# Antibody Fv variants against a mycobacterial isoleucyl-tRNA synthetase

The target is isoleucyl-tRNA synthetase from Mycobacterium, possibly a single domain of it.

Target sequence: MAADPESTAALPDGAGLVVLDGTVTAELEAEGWAKDRIRELQELRKSTGLDVSDRIRVVMSVPAEREDWARTHRDLIAGEILATDFEFADLADGVAIGDGVRVSIEKT

Starting Fv, numbered sequentially along each chain: VH: QVQLQQSGPRLVRPSQTLSLTCAISGDSISNKFTAWSWIRQSPSRGLEWLGRTLKLLGRRNEYAVSVKSRITVNPDTSRNQFTLQLNSVTPEDTALYYCARNELLVESANFDYWGQGTLVTVSS VL: QSALTQPASVSGSPGQSITISCTGTSSDIGYSDSVTWYQQHPDKAPKVLLYYFGKRPSGVSSRFSGSKSGNTASLTISGLQAEDQADYHCSSLAGSGSFVFGGGTKLTVL

Computed backbone of the complex, before any changes:
Amino acid sequence: MAADPESTAALPDGAGLVVLDGTVTAELEAEGWAKDRIRELQELRKSTGLDVSDRIRVVMSVPAEREDWARTHRDLIAGEILATDFEFADLADGVAIGDGVRVSIEKT
Amino acid sequence: QVQLQQSGPRLVRPSQTLSLTCAISGDSISNKFTAWSWIRQSPSRGLEWLGRTLKLLGRRNEYAVSVKSRITVNPDTSRNQFTLQLNSVTPEDTALYYCARNELLVESANFDYWGQGTLVTVSS
Amino acid sequence: QSALTQPASVSGSPGQSITISCTGTSSDIGYSDSVTWYQQHPDKAPKVLLYYFGKRPSGVSSRFSGSKSGNTASLTISGLQAEDQADYHCSSLAGSGSFVFGGGTKLTVL
Repeated sequence: MAADPESTAALPDGAGLVVLDGTVTAELEAEGWAKDRIRELQELRKSTGLDVSDRIRVVMSVPAEREDWARTHRDLIAGEILATDFEFADLADGVAIGDGVRVSIEKT
Repeated sequence: QVQLQQSGPRLVRPSQTLSLTCAISGDSISNKFTAWSWIRQSPSRGLEWLGRTLKLLGRRNEYAVSVKSRITVNPDTSRNQFTLQLNSVTPEDTALYYCARNELLVESANFDYWGQGTLVTVSS
Repeated sequence: QSALTQPASVSGSPGQSITISCTGTSSDIGYSDSVTWYQQHPDKAPKVLLYYFGKRPSGVSSRFSGSKSGNTASLTISGLQAEDQADYHCSSLAGSGSFVFGGGTKLTVL
């Protein structure tokens, strides 16, 4: 019985290798993180009864290890959730969404 | 531990107002991360969400379209409770009435804690 | 008529797997991933089995699993046991700030 060697991401002979730039991979992870937060905030809008066009003011508490990603994608997140004001601050009593993030929202 | 204790009359005559109370322990009616709902259950309609009161984004109430013209949900912060008022009842309002907690957290259950239920009969 | 459609009854033998469907529309099941399954024994209030269409609360057996595709959510019970005999309900966020339930499914364990 031949053991099945683990197939890796390598391409067949003559097809070449796909090498991902570490910087591009980090950017994709940060964007993925931001999209997850957007999905969570859209669900929060729905569960709290906001109409699709309602504008909100948001305060977001982000774990230290995610602060750079959050600041990089702040405008993307704010735009997708219709936040007219969006700031970062510590929140002891915010709504938990995901990856240790908490938010406070107010209708504008 | 969160507990919801219901009280109120079990017999109501047609055209009158059905009133029920739900007392909360282990949580607060003023918790801005929860909403507080009334739900009823009957053999013909199953479970039916009626309405809720919530504090997040300002104290407000949301009601099911089917009862919107007849229902009021009132918070009572001093007693840590909330009430259901359903006006102009008919025999079709006969059901087992529940209060329930509705978490507003992302990726949470719709209704995680329920009262014991109150069977209300609407009859002459 | 309930807003979400469930089969009225299902049955199975101990050890088997069964699946209960909950079908809605783009305004409820298709609107949000906030779908919850409840187990209700006679004369008891409903109890959460699954939330967010497939997540299990602490204390709920891994025999209960859930999925969602389009406008249909599904509850699967594997390794069926006698105590699983109960009514099963689904609920979903429906539009802005409202909720709908399925008509309920009576599970009989033979």

All structures and binding effects described here are computed rather than measured, and however plausible, they remain predictions.

## 1. VH F33Y

With VH F33Y, the modelled interaction gets stronger, and this variant becomes the working design. The CDR-H1 phenylalanine rests against target G94 and V95, where a loop enters a strand. Tyrosine keeps both contacts and also reaches target D93. The added hydroxyl probably suits this polar edge while the ring preserves the packing.

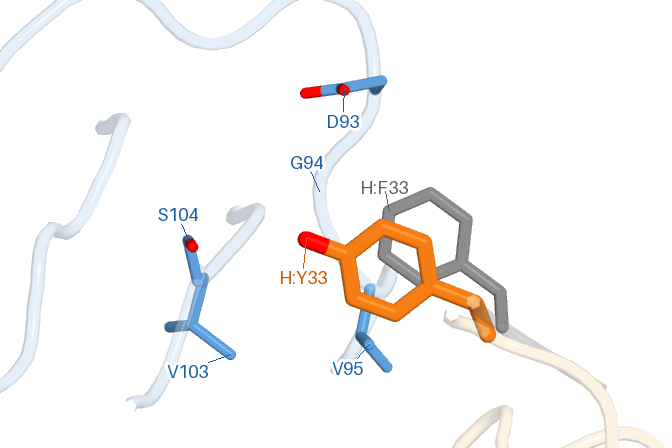
VH F33Y is shown with the old side chain in gray, the new one in orange, and target residues including D93, G94 and V95 in blue. Throughout, dashed lines are the polar contacts of just the one model drawn; only those that persist from model to model count as bonds in the text.

## 2. VH L57F

VH L57F is predicted to stabilize the complex and is carried forward. In CDR-H2, leucine and phenylalanine meet the same target residues: L50, I105, E106 and K107. Since the partners do not change, the broad ring may simply cover this patch of nonpolar groups and long side-chain stems more fully.

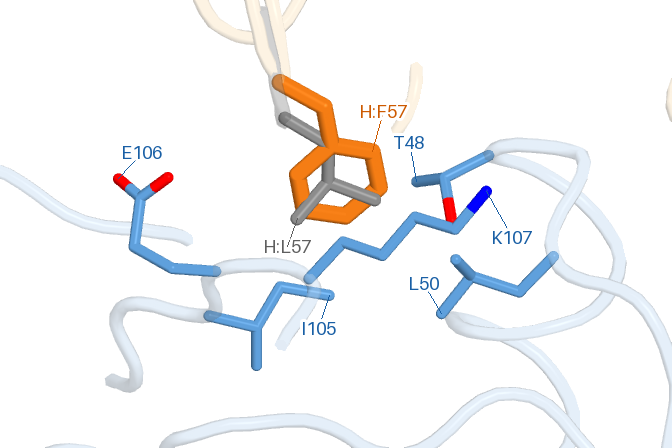
VH L57F appears beside target T48, L50, I105, E106 and K107.

## 3. VL Y31Q

VL Y31Q is a far poorer predicted binder than the working design and is set aside. The CDR-L1 tyrosine lies against K46 of the target helix and hydrogen-bonds to it through its own backbone. Glutamine only grazes target E43, and neighboring VL S32 loses its hydrogen bond to that glutamate. The ring likely gives the lysine a flat surface that a flexible amide cannot supply.

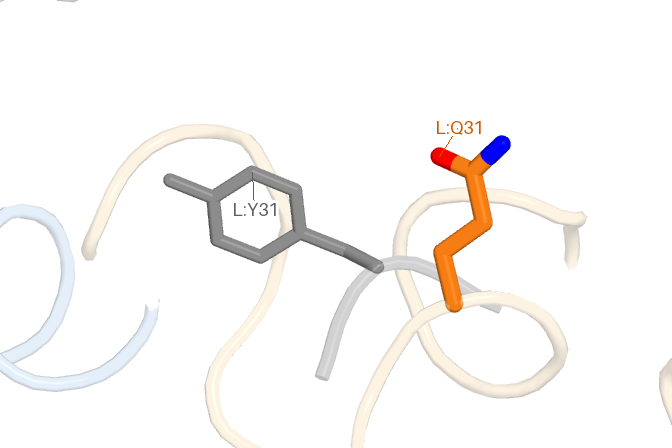
VL Y31Q is shown with the earlier binder superimposed on the new pose.

## 4. VL G97K

Predicted binding is essentially unchanged by VL G97K, so glycine stays. The CDR-L3 glycine brushes target K46 and G49, whereas lysine leans on G49 and forms a salt bridge with target D51. Meanwhile, VH R52 and VL L93 lose their contacts with target S47, which may cancel the benefit of the new charge pair.

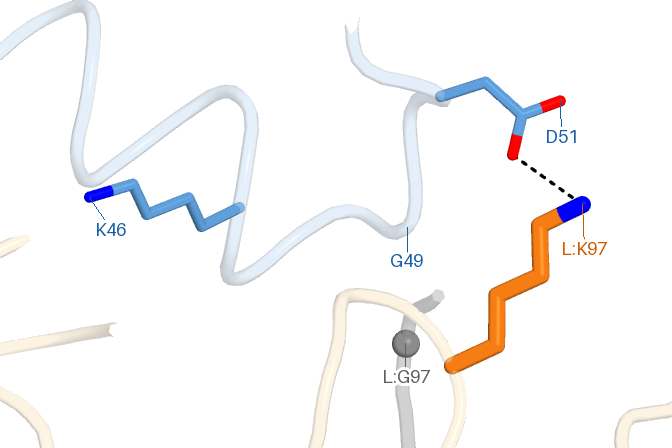
VL G97K is drawn with target K46, G49 and D51.

## 5. VL D33H

VL D33H is predicted to destabilize the complex greatly and is not kept. The backbone of this CDR-L1 aspartate hydrogen-bonds to target E43, although the two negative side chains lie close together. Removing that repulsion might seem helpful, but the histidine variant cannot be placed reliably on the target. Aspartate may help shape the loop, or the larger ring may not fit.

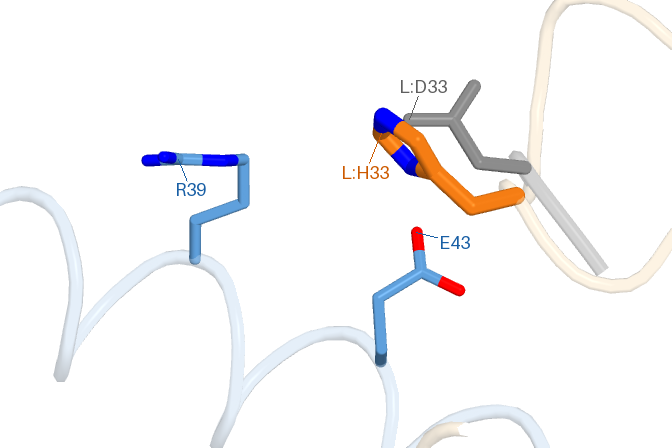
VL D33H is shown near target R39 and E43.

## 6. VL S32K

The VL S32K variant is predicted to bind much more weakly, leaving the working design as it is. Serine in CDR-L1 hydrogen-bonds to target E43. Lysine offers a complementary charge, yet no dependable bound arrangement emerges. A short hydrogen-bonding group seems to matter more here than an opposite charge.

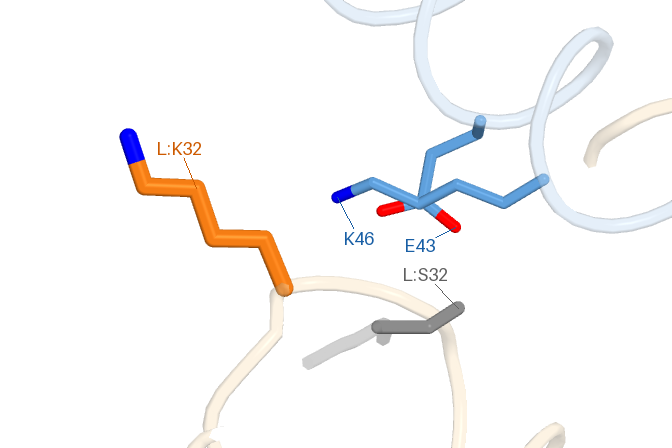
VL S32K is overlaid on the earlier design's pose, beside target E43 and K46.

## 7. VL F99Y

VL F99Y gives a better predicted binder and joins the working design. The CDR-L3 phenylalanine has no persistent target contact, and tyrosine only skims target S47. Further away, VH Y33 gains a hydrogen bond to target S104, VH L56 meets target I105, and VH F57 meets target T48. The benefit may therefore be indirect, arising from a shift in how the Fv sits.

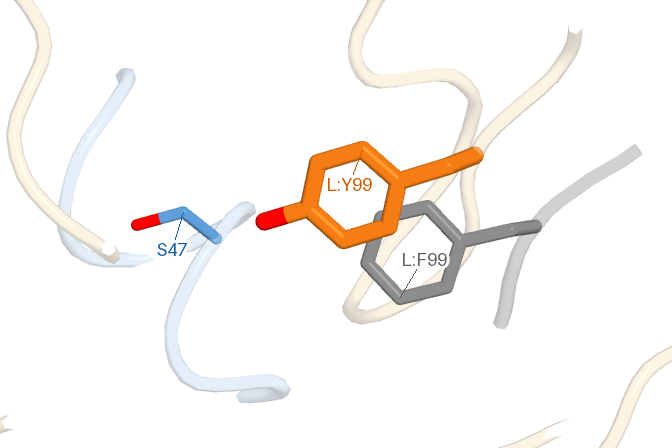
VL F99Y is shown next to target S47.

## 8. VL L93F

Predicted binding is weaker with VL L93F, and leucine is retained. Either residue at this CDR-L3 position lies against target K46 and S47. With phenylalanine, VL Y52 gains a hydrogen bond to target R39, but VL S96 loses its packing against target G49 and its hydrogen bonds to the G49 and L50 backbone. The bulkier ring may nudge CDR-L3 out of position.

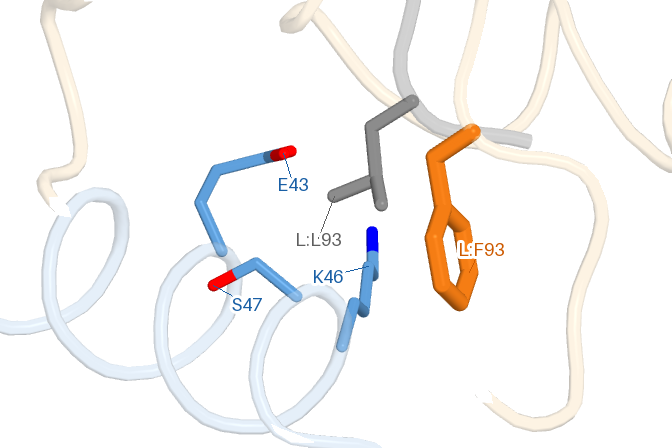
VL L93F is drawn with target E43, K46 and S47.

## 9. VL S32R

With VL S32R, the modelled interaction gets much weaker, so serine again stays. Arginine replaces the hydroxyl that bonds to target E43, and the variant has no well-defined placement. Together with the lysine result, this suggests that long, positive side chains fit poorly here despite the nearby acid.

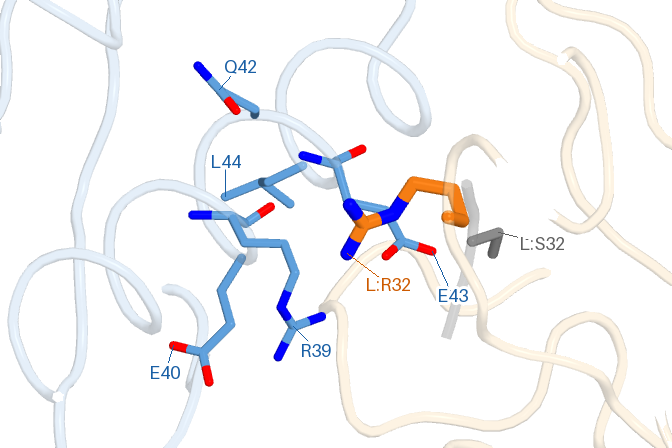
VL S32R is overlaid on the earlier design's pose, with target R39, E40, Q42, E43 and L44.

## 10. VL D33K

VL D33K is a far poorer predicted binder and is dropped. Aspartate bonds to target E43 through its backbone. Lysine could in principle add a salt bridge, but the resulting complex is too uncertain to assign contacts. As with histidine, the loop may need the compact shape or the charge of aspartate.

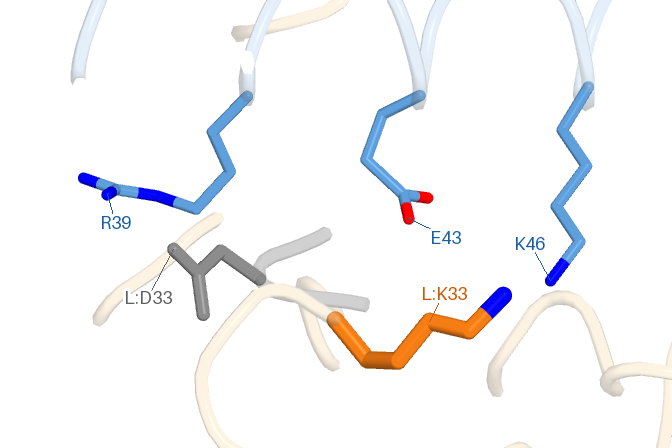
VL D33K appears with target R39, E43 and K46.

## 11. VL G95I

VL G95I is predicted to destabilize the complex and is not adopted. The CDR-L3 glycine lightly touches target K46, while isoleucine finds no lasting partner. VL S96 loses its hydrogen bond to target G49, and packing is lost between VH F57 and target T48 and between VH V106 and target E43. A branched side chain may restrict a loop conformation that glycine allows.

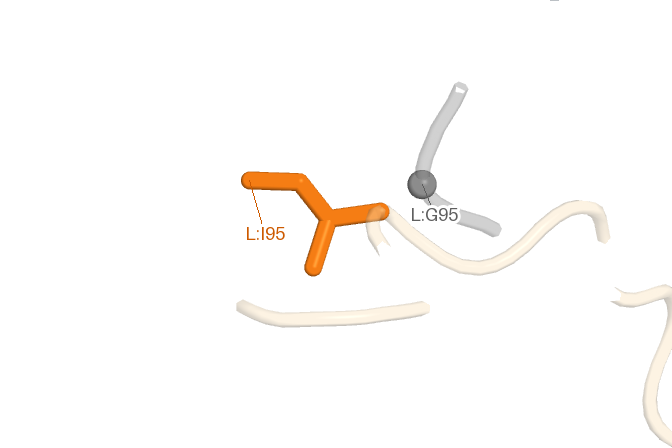
The VL G95I mutation is shown in close-up.

## 12. VH F57N/VL D33K

Predicted binding is much weaker for VH F57N/VL D33K, and neither mutation is kept. In the working design, VH F57 spans target T48, L50, I105, E106 and K107, and the VL D33 backbone bonds to target E43. The variant yields no trustworthy bound structure. Asparagine would be expected to cover less of the patch, but VL D33K alone already causes a large predicted loss, so the effect of VH F57N cannot be separated.

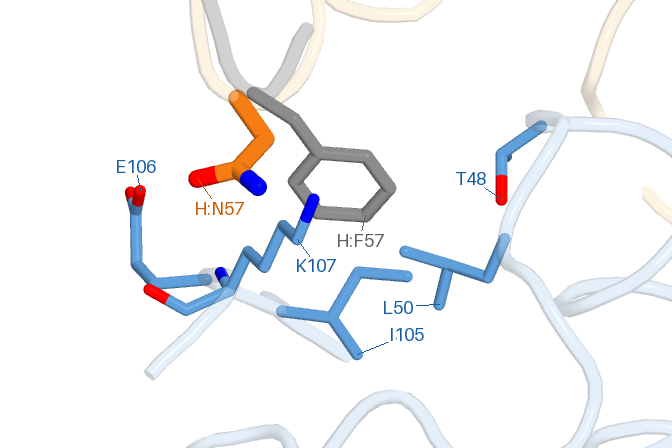
VH F57N is overlaid on the earlier design's pose, beside target T48, L50, I105, E106 and K107.

## 13. VH L105A/VL F53L

The VH L105A/VL F53L variant is predicted to bind more tightly, and both mutations enter the working design. In CDR-H3, leucine presses against target V95, whereas alanine only grazes V95 and A96. Adjacent VH V106 gains a backbone-to-backbone hydrogen bond with target A96 but loses contact with target E43, and VH L104 loses a backbone hydrogen bond to target S47.

The smaller side chain may let the loop approach the target strand. VL position 53, in CDR-L2, makes no consistent target contact with either residue, but neither mutation is tested alone, so the gain belongs to the pair.

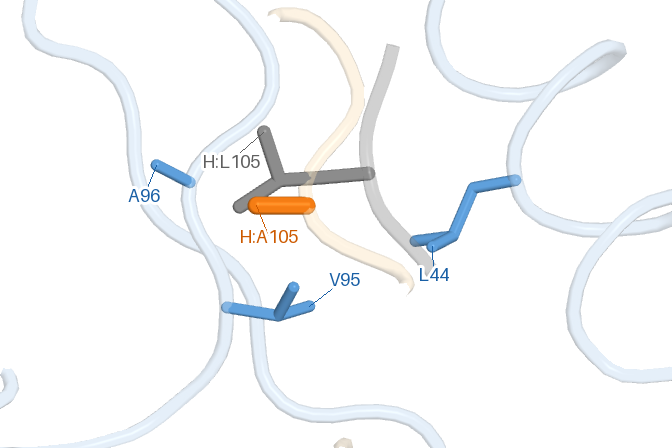
VH L105A is shown with target L44, V95 and A96.

## 14. VL S96G

VL S96G leaves predicted binding about the same and is not carried forward. The CDR-L3 serine sits against target G49 and hydrogen-bonds to the G49 and L50 backbone, while glycine keeps only a faint contact with G49. Backbone hydrogen bonds to the target helix are also lost at VL S27, S34 and G97. New ones form at VH L104 and VL Y31, and VH V106 meets target L44, so the rearrangement appears to compensate.

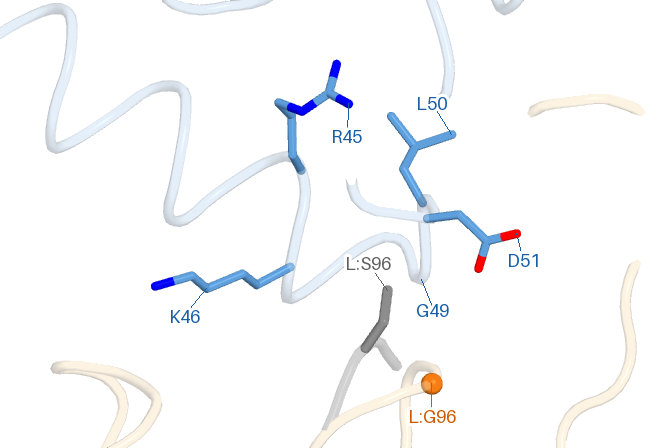
VL S96G is drawn with target R45, K46, G49, L50 and D51.

## 15. VH Y33F/F57L

VH Y33F/F57L restores two starting residues, and the modelled interaction gets weaker, so the working design stands. At VH position 33, phenylalanine still covers target G94 and V95 and adds D93, but lacks tyrosine's hydrogen bond to the target I105 backbone. Leucine at VH position 57 no longer reaches target T48. Among mixed changes elsewhere, VH K32 loses its salt bridge with target E106. The result agrees with the first two variants, though it does not apportion the loss.

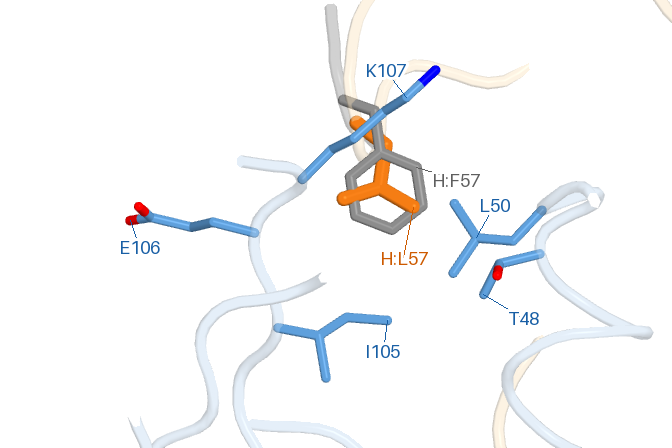
VH F57L appears beside target T48, L50, I105, E106 and K107.

## The resulting design and the target's preferences

The best design overall is variant 13, which carries VH F33Y/L57F/L105A and VL F53L/F99Y. It is a far better predicted binder than the start, and its interface is modelled with confidence.

Final sequences: VH: QVQLQQSGPRLVRPSQTLSLTCAISGDSISNKYTAWSWIRQSPSRGLEWLGRTLKLFGRRNEYAVSVKSRITVNPDTSRNQFTLQLNSVTPEDTALYYCARNELAVESANFDYWGQGTLVTVSS VL: QSALTQPASVSGSPGQSITISCTGTSSDIGYSDSVTWYQQHPDKAPKVLLYYLGKRPSGVSSRFSGSKSGNTASLTISGLQAEDQADYHCSSLAGSGSYVFGGGTKLTVL

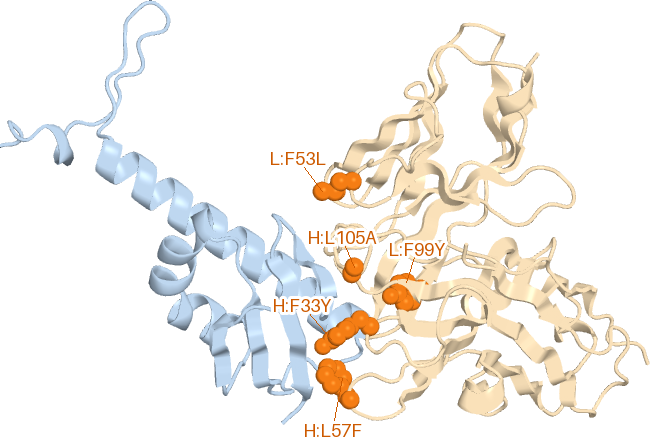
The whole final complex is shown with the target in pale blue, the binder in pale orange, and side chains that differ from the start as orange spheres.

On the VH side, the predictions favor aromatic coverage: tyrosine at position 33, with its ring on target G94 and V95 and a hydroxyl for hydrogen bonding, and phenylalanine at 57 across the patch around target L50 and I105. Alanine at VH 105, paired with leucine at VL 53, is also favored and accompanies a backbone bond from CDR-H3 to the target strand.

Along the target helix, they favor tyrosine at VL 31 against target K46, and short polar residues, VL S32 and D33, beside target E43. In CDR-L3 they prefer leucine to phenylalanine at 93, glycine to isoleucine at 95, and tyrosine to phenylalanine at 99. VL S96G and G97K are each tolerated without a clear gain.

The changes to avoid, by these predictions, are replacing the VL Y31 ring with glutamine and putting larger basic side chains at VL 32 or 33. Around target E43, preserving the local fit appears to count for more than matching the charge.